# A minibinder against POP5 from Lampyrinae

A phenylalanine near the C-terminus stood out in the binding site of the target, the ribonuclease P/MRP protein subunit POP5 from Lampyrinae: both interface helices of a 94-residue minibinder converged on its ring. All structures and binding effects described here were computed, and none was measured.

Target: MVRHKQRYMVIEINSPQQRKDDSLVIPSSALYRALSKKVQQLHGDFGSAAIREGFVAKYFNEKTRIAIVRSRHGPHKLITTVLPFVTEIDKKQVSLVTLYTGATMRQCFKFILNHQRKKIDELCANLQSDEEKTAISEAFLKFHNKTLL

Starting binder: DNEKKYYKLFKEFIYDLIKKLFGKKLSDKKIEELVEKLLEAMEDGNFSNKDTFKKIFREFGLDVSDDLVDILIYMFQHGALVLFIKADIEEEDQ

The two are predicted to dock like this:
Amino acid sequence: MVRHKQRYMVIEINSPQQRKDDSLVIPSSALYRALSKKVQQLHGDFGSAAIREGFVAKYFNEKTRIAIVRSRHGPHKLITTVLPFVTEIDKKQVSLVTLYTGATMRQCFKFILNHQRKKIDELCANLQSDEEKTAISEAFLKFHNKTLL
Amino acid sequence: DNEKKYYKLFKEFIYDLIKKLFGKKLSDKKIEELVEKLLEAMEDGNFSNKDTFKKIFREFGLDVSDDLVDILIYMFQHGALVLFIKADIEEEDQ
């Protein structure tokens, strides 16, 4: 049995035509197809064959706009190179950015927790109530610490 | 069984958040009822439906601002994201 090195890409998917607070609904299967199609378009049959084994679109969260894709180490570069050219998924105009590339889901998890802390702080800046800000921050931190264990 | 473990953690996260926000306005019993209604709405596919959550809050006498509801939906989805990843990590470790 051959163990293949994996790469996990944390991707932010935005829509320039939607408010940042609006949910962006994109199925993981649509993300997979859009990336696969763009790899075929830009890297040809070689690129499609190179990513075929081990390429998975694992998750997309509509409010946090975070997606996770996995591929084998090496071929993952074929995926990251096409991201700037993916401008539409499921008839929605999108913008894709690689936030982080990790060797393990644990590395990606640690990155995402830190990234989300910053995002929550930004969102809470819009609240007028200090009591609401405190409640949210304390609940987030308690959950954060509990999920690290 | 991991699904039950992570559902429990998610429920605890939602309960802690709601209690911290509304514990001075609602009894502990009402907080538990509110959390169950929010979880039920999420299970019914209303995970990001702002109007559904605002309706639920109003049933408990809470007039929640649009900004707060947007942040609460973000927090709910953040909780789901984190627990999905953690479950995936534990599955790989087995």

That residue, target Phe143, touched binder Phe13 in helix 1 and His78, Val82 and Leu83 in helix 4. Helix 4 lay along a largely hydrophobic surface bordered by charged residues. Every replacement was in the binder, and each mutant was made from and compared with the incumbent, the best design so far.

1. Ile85Tyr with Asp88Glu came out far behind in the prediction. Ile85 had rested against target Ile68 and Phe109; tyrosine also reached Met105 and Ile112. Glu88 exchanged a salt bridge to target Lys58 for a hydrogen bond to Tyr59. The large ring may have crowded this patch, although the paired replacements could not be separated.

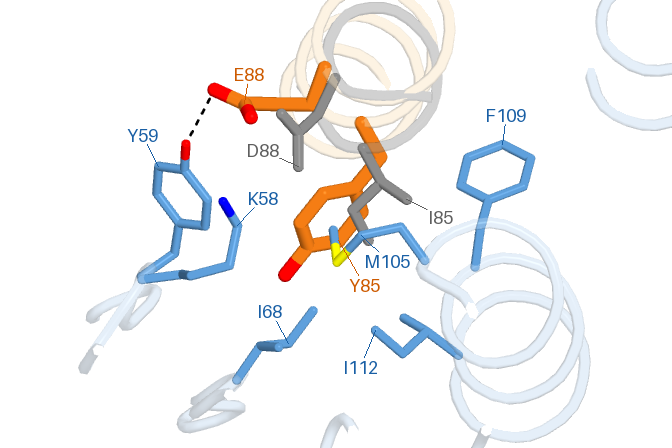
Ile85Tyr and Asp88Glu near target Lys58, Tyr59, Ile68 and Phe109, with old side chains gray, new ones orange and target residues blue. Only one of the repeated predictions is pictured each time, with dashes for its possible hydrogen bonds; the discussion ignores those that don't recur across predictions.

2. With Ser48Asn and His78Ala, predicted binding was essentially unchanged. The loop residue 48 switched its hydrogen bond from target Glu62 to Ser23. Alanine lost the histidine's contact with target Phe143, but still touched Phe140 and bonded to Gln116 through its backbone. Either both replacements were mild or their effects cancelled.

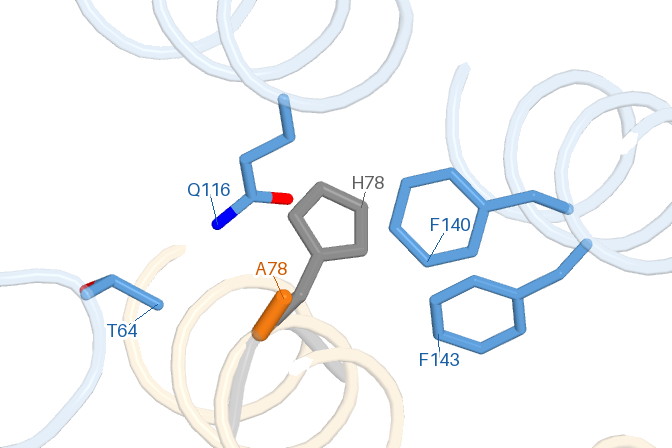
His78Ala beside target Gln116, Phe140 and Phe143.

3. Predicted affinity fell sharply with Asp16Glu and Ile89Asp. Position 16 kept its salt bridge to target Lys142. Ile89 had covered target Met105, Arg106 and Phe109, whereas aspartate offered only a salt bridge to Arg106. Lost hydrophobic packing seemed the likelier cause, since an exposed ion pair seldom repays it.

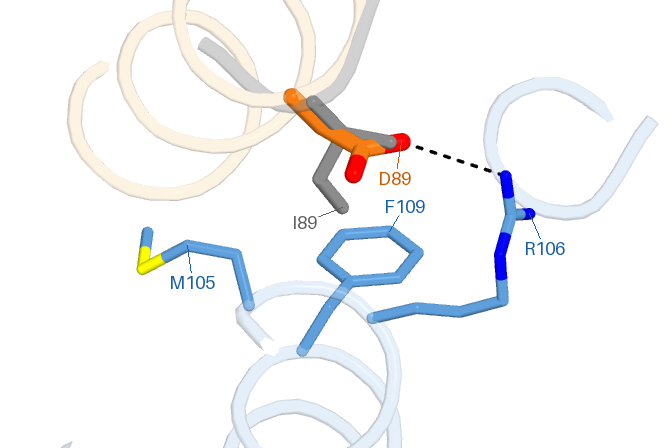
Ile89Asp beside target Met105, Arg106 and Phe109.

4. Phe84Leu with Ile85Gln made little difference to predicted binding. Leucine gave up the phenylalanine's contact with target Tyr59. Glutamine left target Ile68 but lay against Tyr59, Met105 and Phe109, so its flexible chain may have partly compensated.

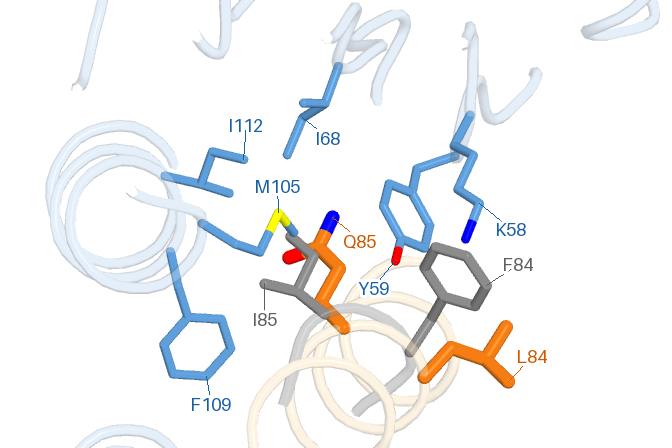
Phe84Leu and Ile85Gln near target Tyr59, Ile68, Met105 and Phe109.

5. Met75Lys was predicted to impair binding severely. Met75, in helix 4, had nestled among target Ile120, Ile136 and Phe140. The mutant could not be placed reliably on the target, so its contacts were unknown. Lysine resembles methionine in length, but burying its charge among nonpolar groups was probably too costly.

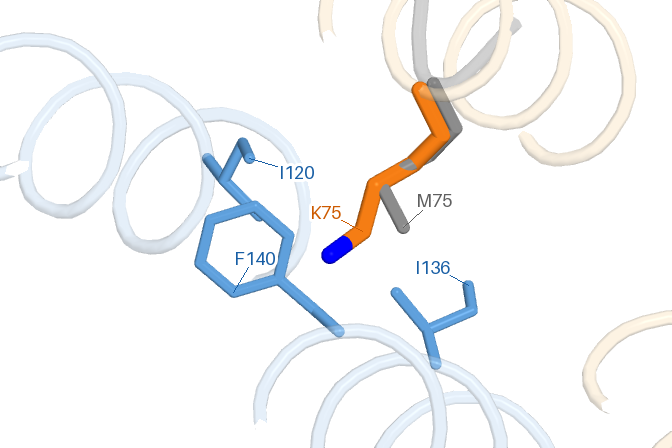
Met75Lys at the site formed by target Ile120, Ile136 and Phe140.

6. Leu21Phe with Asp88Thr finished about level in the prediction. Phenylalanine kept the leucine's contacts with target Glu132 and Ala135 and added Ile136, which binder Leu17 ceased to touch. Threonine traded the salt bridge to target Lys58 for contact with Met105. That bridge appeared dispensable, at least in this pairing.

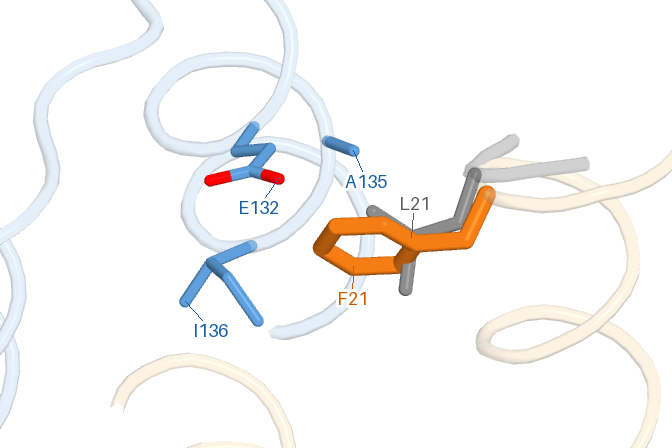
Leu21Phe beside target Glu132, Ala135 and Ile136.

7. For Ser48Asn with Lys86Tyr, predicted affinity rose, and this mutant became the incumbent. Where serine had hydrogen-bonded only to target Glu62, asparagine also bonded to Ser23 and touched Lys63. Lys86 had bonded to the backbone of target Thr147; tyrosine instead leaned on Leu149, a suitable nonpolar partner for a ring. Either replacement could have supplied the gain, as His78Ala might have masked a benefit of Asn48 earlier.

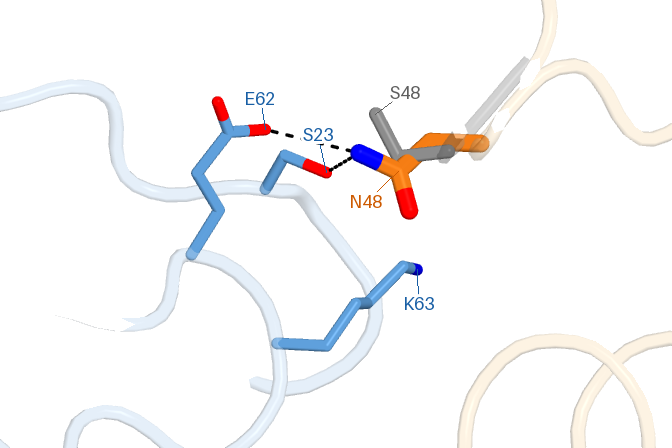
Ser48Asn beside target Ser23, Glu62 and Lys63.

8. Phe13Asp with Leu68Tyr greatly reduced predicted binding. Aspartate still touched target Phe143, but put a carboxylate where an aromatic ring had been, and nearby binder Asp16 lost its salt bridge to Lys142. Tyr68 extended the leucine's contact with target Glu132 to Leu127 and Ile136. The charge against Phe143 was a plausible cause, though it was not tested alone.

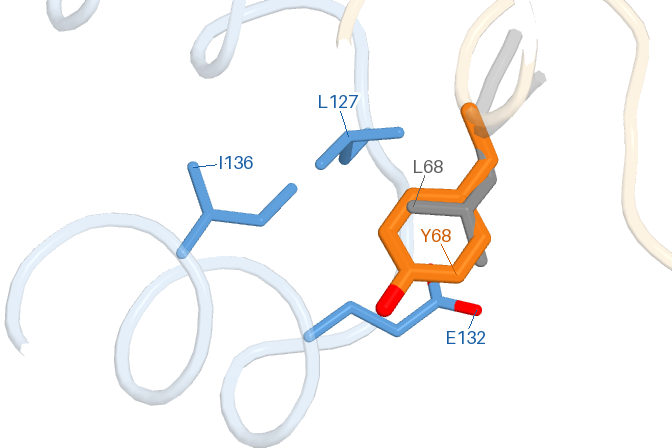
Leu68Tyr beside target Leu127, Glu132 and Ile136.

9. Val82Leu came out behind in the prediction. Valine had fitted among target Phe109, Leu113, Phe143 and Thr147. Leucine lost Thr147, while binder His78 lost its hydrogen bond to Gln116 and binder Ile85 its contact with Ile112. The longer side chain may have nudged helix 4 away from a snug pocket.

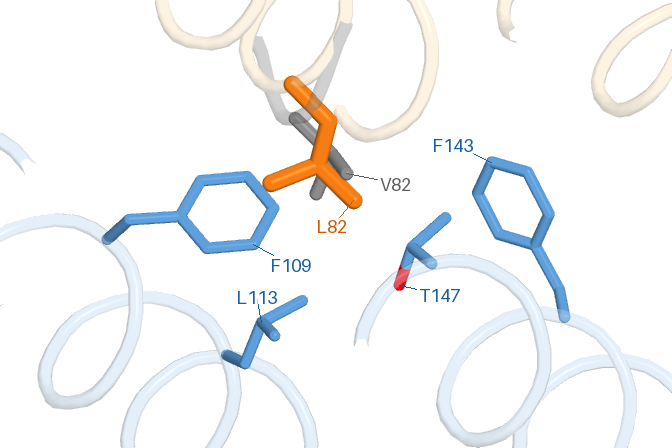
Val82Leu among target Phe109, Leu113, Phe143 and Thr147.

10. Lys20Glu left predicted affinity about where it was. The replacement removed a positive charge near target Lys142, kept contact with Ala135 and Glu138, and lost Ala139. Binder Asp16 gained a salt bridge to target Lys146. Charge seemed to matter little here, perhaps because water screened it.

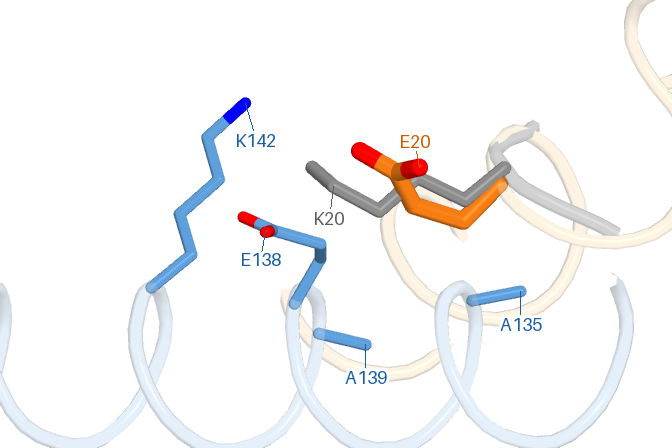
Lys20Glu near target Ala135, Glu138, Ala139 and Lys142.

11. Predicted binding was also much the same with Leu68Glu. Like leucine, glutamate touched target Glu132, now bringing like charges together, and binder Ile71 lost contact with Ile136. The contacts did not explain this tolerance, though the position may have been exposed enough to accept a charge.

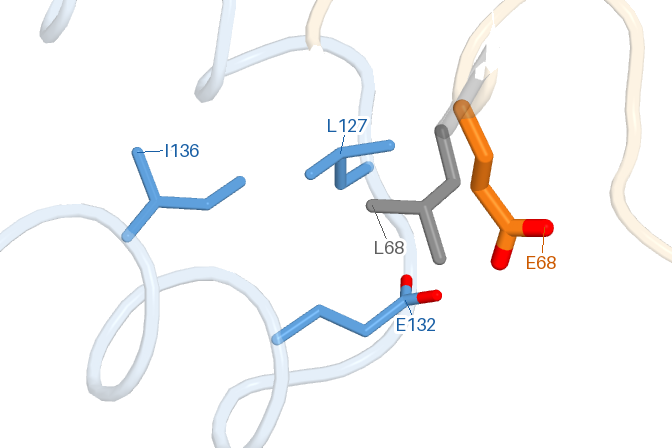
Leu68Glu beside target Leu127, Glu132 and Ile136.

12. Ile73Thr had no appreciable effect in the prediction. Both β-branched side chains lay against target Lys63, which suggested that this contact did not need the larger, more hydrophobic one.

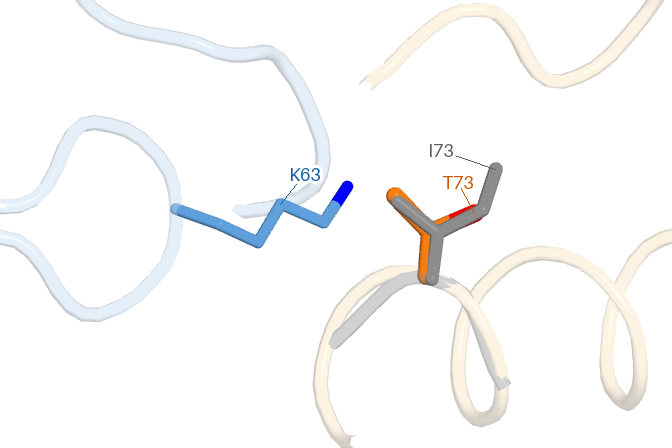
Ile73Thr beside target Lys63.

13. Lys24Glu with Glu92Asp neither raised nor lowered predicted affinity to any clear degree. Position 24 lost its salt bridge to target Glu131, and the shorter Asp92 only grazed Tyr8, to which glutamate had hydrogen-bonded. These polar links at opposite ends of the interface apparently contributed little.

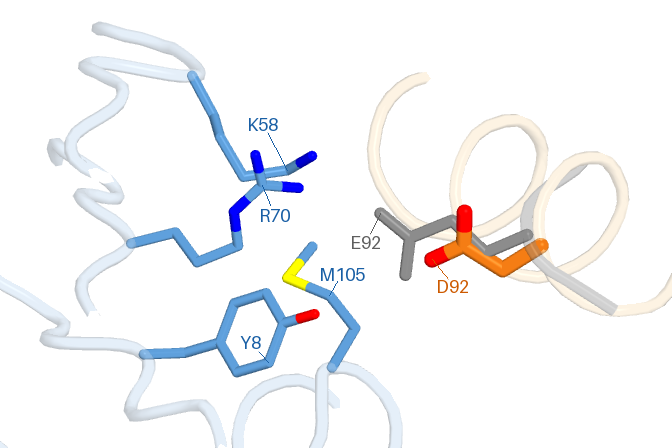
Glu92Asp near target Tyr8, Lys58, Arg70 and Met105.

14. Gln77Asn was predicted to improve binding and was carried forward in the new incumbent. Glutamine had bonded to target Asn61 through both side chain and backbone, and touched Lys63. Asparagine lost the backbone bond, but kept the other and settled against both residues. Binder Asn48 gave up its bond to target Ser23 and lay closer against Glu62. The shorter amide may have fitted this part of the target more neatly.

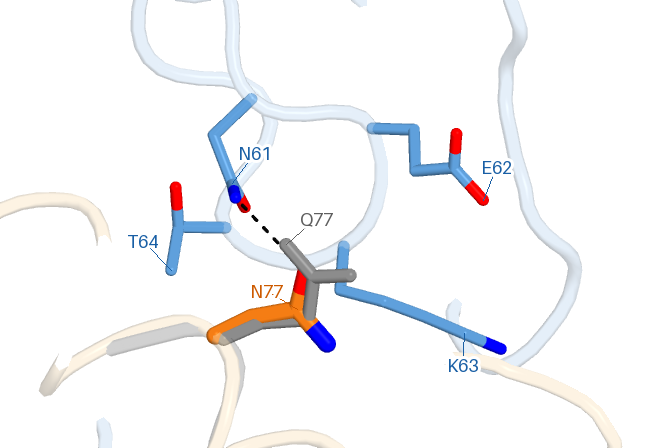
Gln77Asn beside target Asn61, Glu62, Lys63 and Thr64.

15. Glu12Pro with Phe13Leu fell well behind, with a large loss of predicted affinity. Proline abolished the salt bridge to target Lys146 and, lacking a backbone NH, may have distorted helix 1. Leucine still touched target Phe143 and added Lys142, but offered no aromatic ring. Either change could have been responsible.

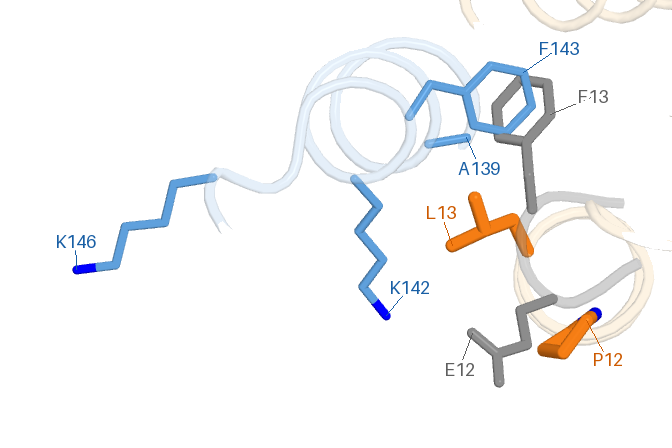
Glu12Pro and Phe13Leu near target Ala139, Lys142, Phe143 and Lys146.

The best design overall was mutant 14, carrying Ser48Asn, Gln77Asn and Lys86Tyr. It came out far ahead of the starting binder in the prediction, with a confidently modelled interface.

Final binder: DNEKKYYKLFKEFIYDLIKKLFGKKLSDKKIEELVEKLLEAMEDGNFNNKDTFKKIFREFGLDVSDDLVDILIYMFNHGALVLFIYADIEEEDQ

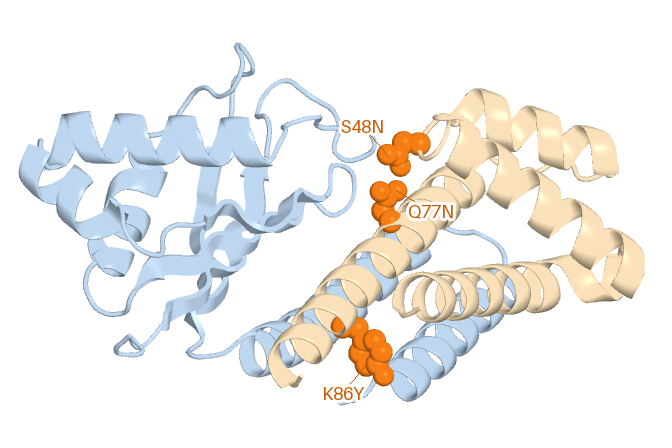
The final complex, with the target pale blue, the binder pale orange and side chains that differ from the start as orange spheres.

The predictions favored a hydrophobic, closely fitted helix 4. Binder position 75 suited methionine against target Ile120, Ile136 and Phe140, and position 82 suited compact valine beside Phe109 and Phe143. Asparagine was preferred to glutamine at 77, facing target Asn61. Paired replacements gave less certain support for binder Phe13 against target Phe143, Ile89 against Met105 and Phe109, and the combination of Asn48 near Glu62 with Tyr86 on Leu149. Binder Ile71, Tyr74 and Leu81 also packed extensively but were never varied.

The predictions argued against lysine at binder position 75 and leucine at 82 and, more tentatively, against aspartate at 13 or 89, tyrosine at 85, and proline at 12 alongside leucine at 13. Charge changes at binder positions 20, 24 and 68 made little difference, so the modelled target appeared to reward nonpolar packing and close fit more than ion pairs at its rim.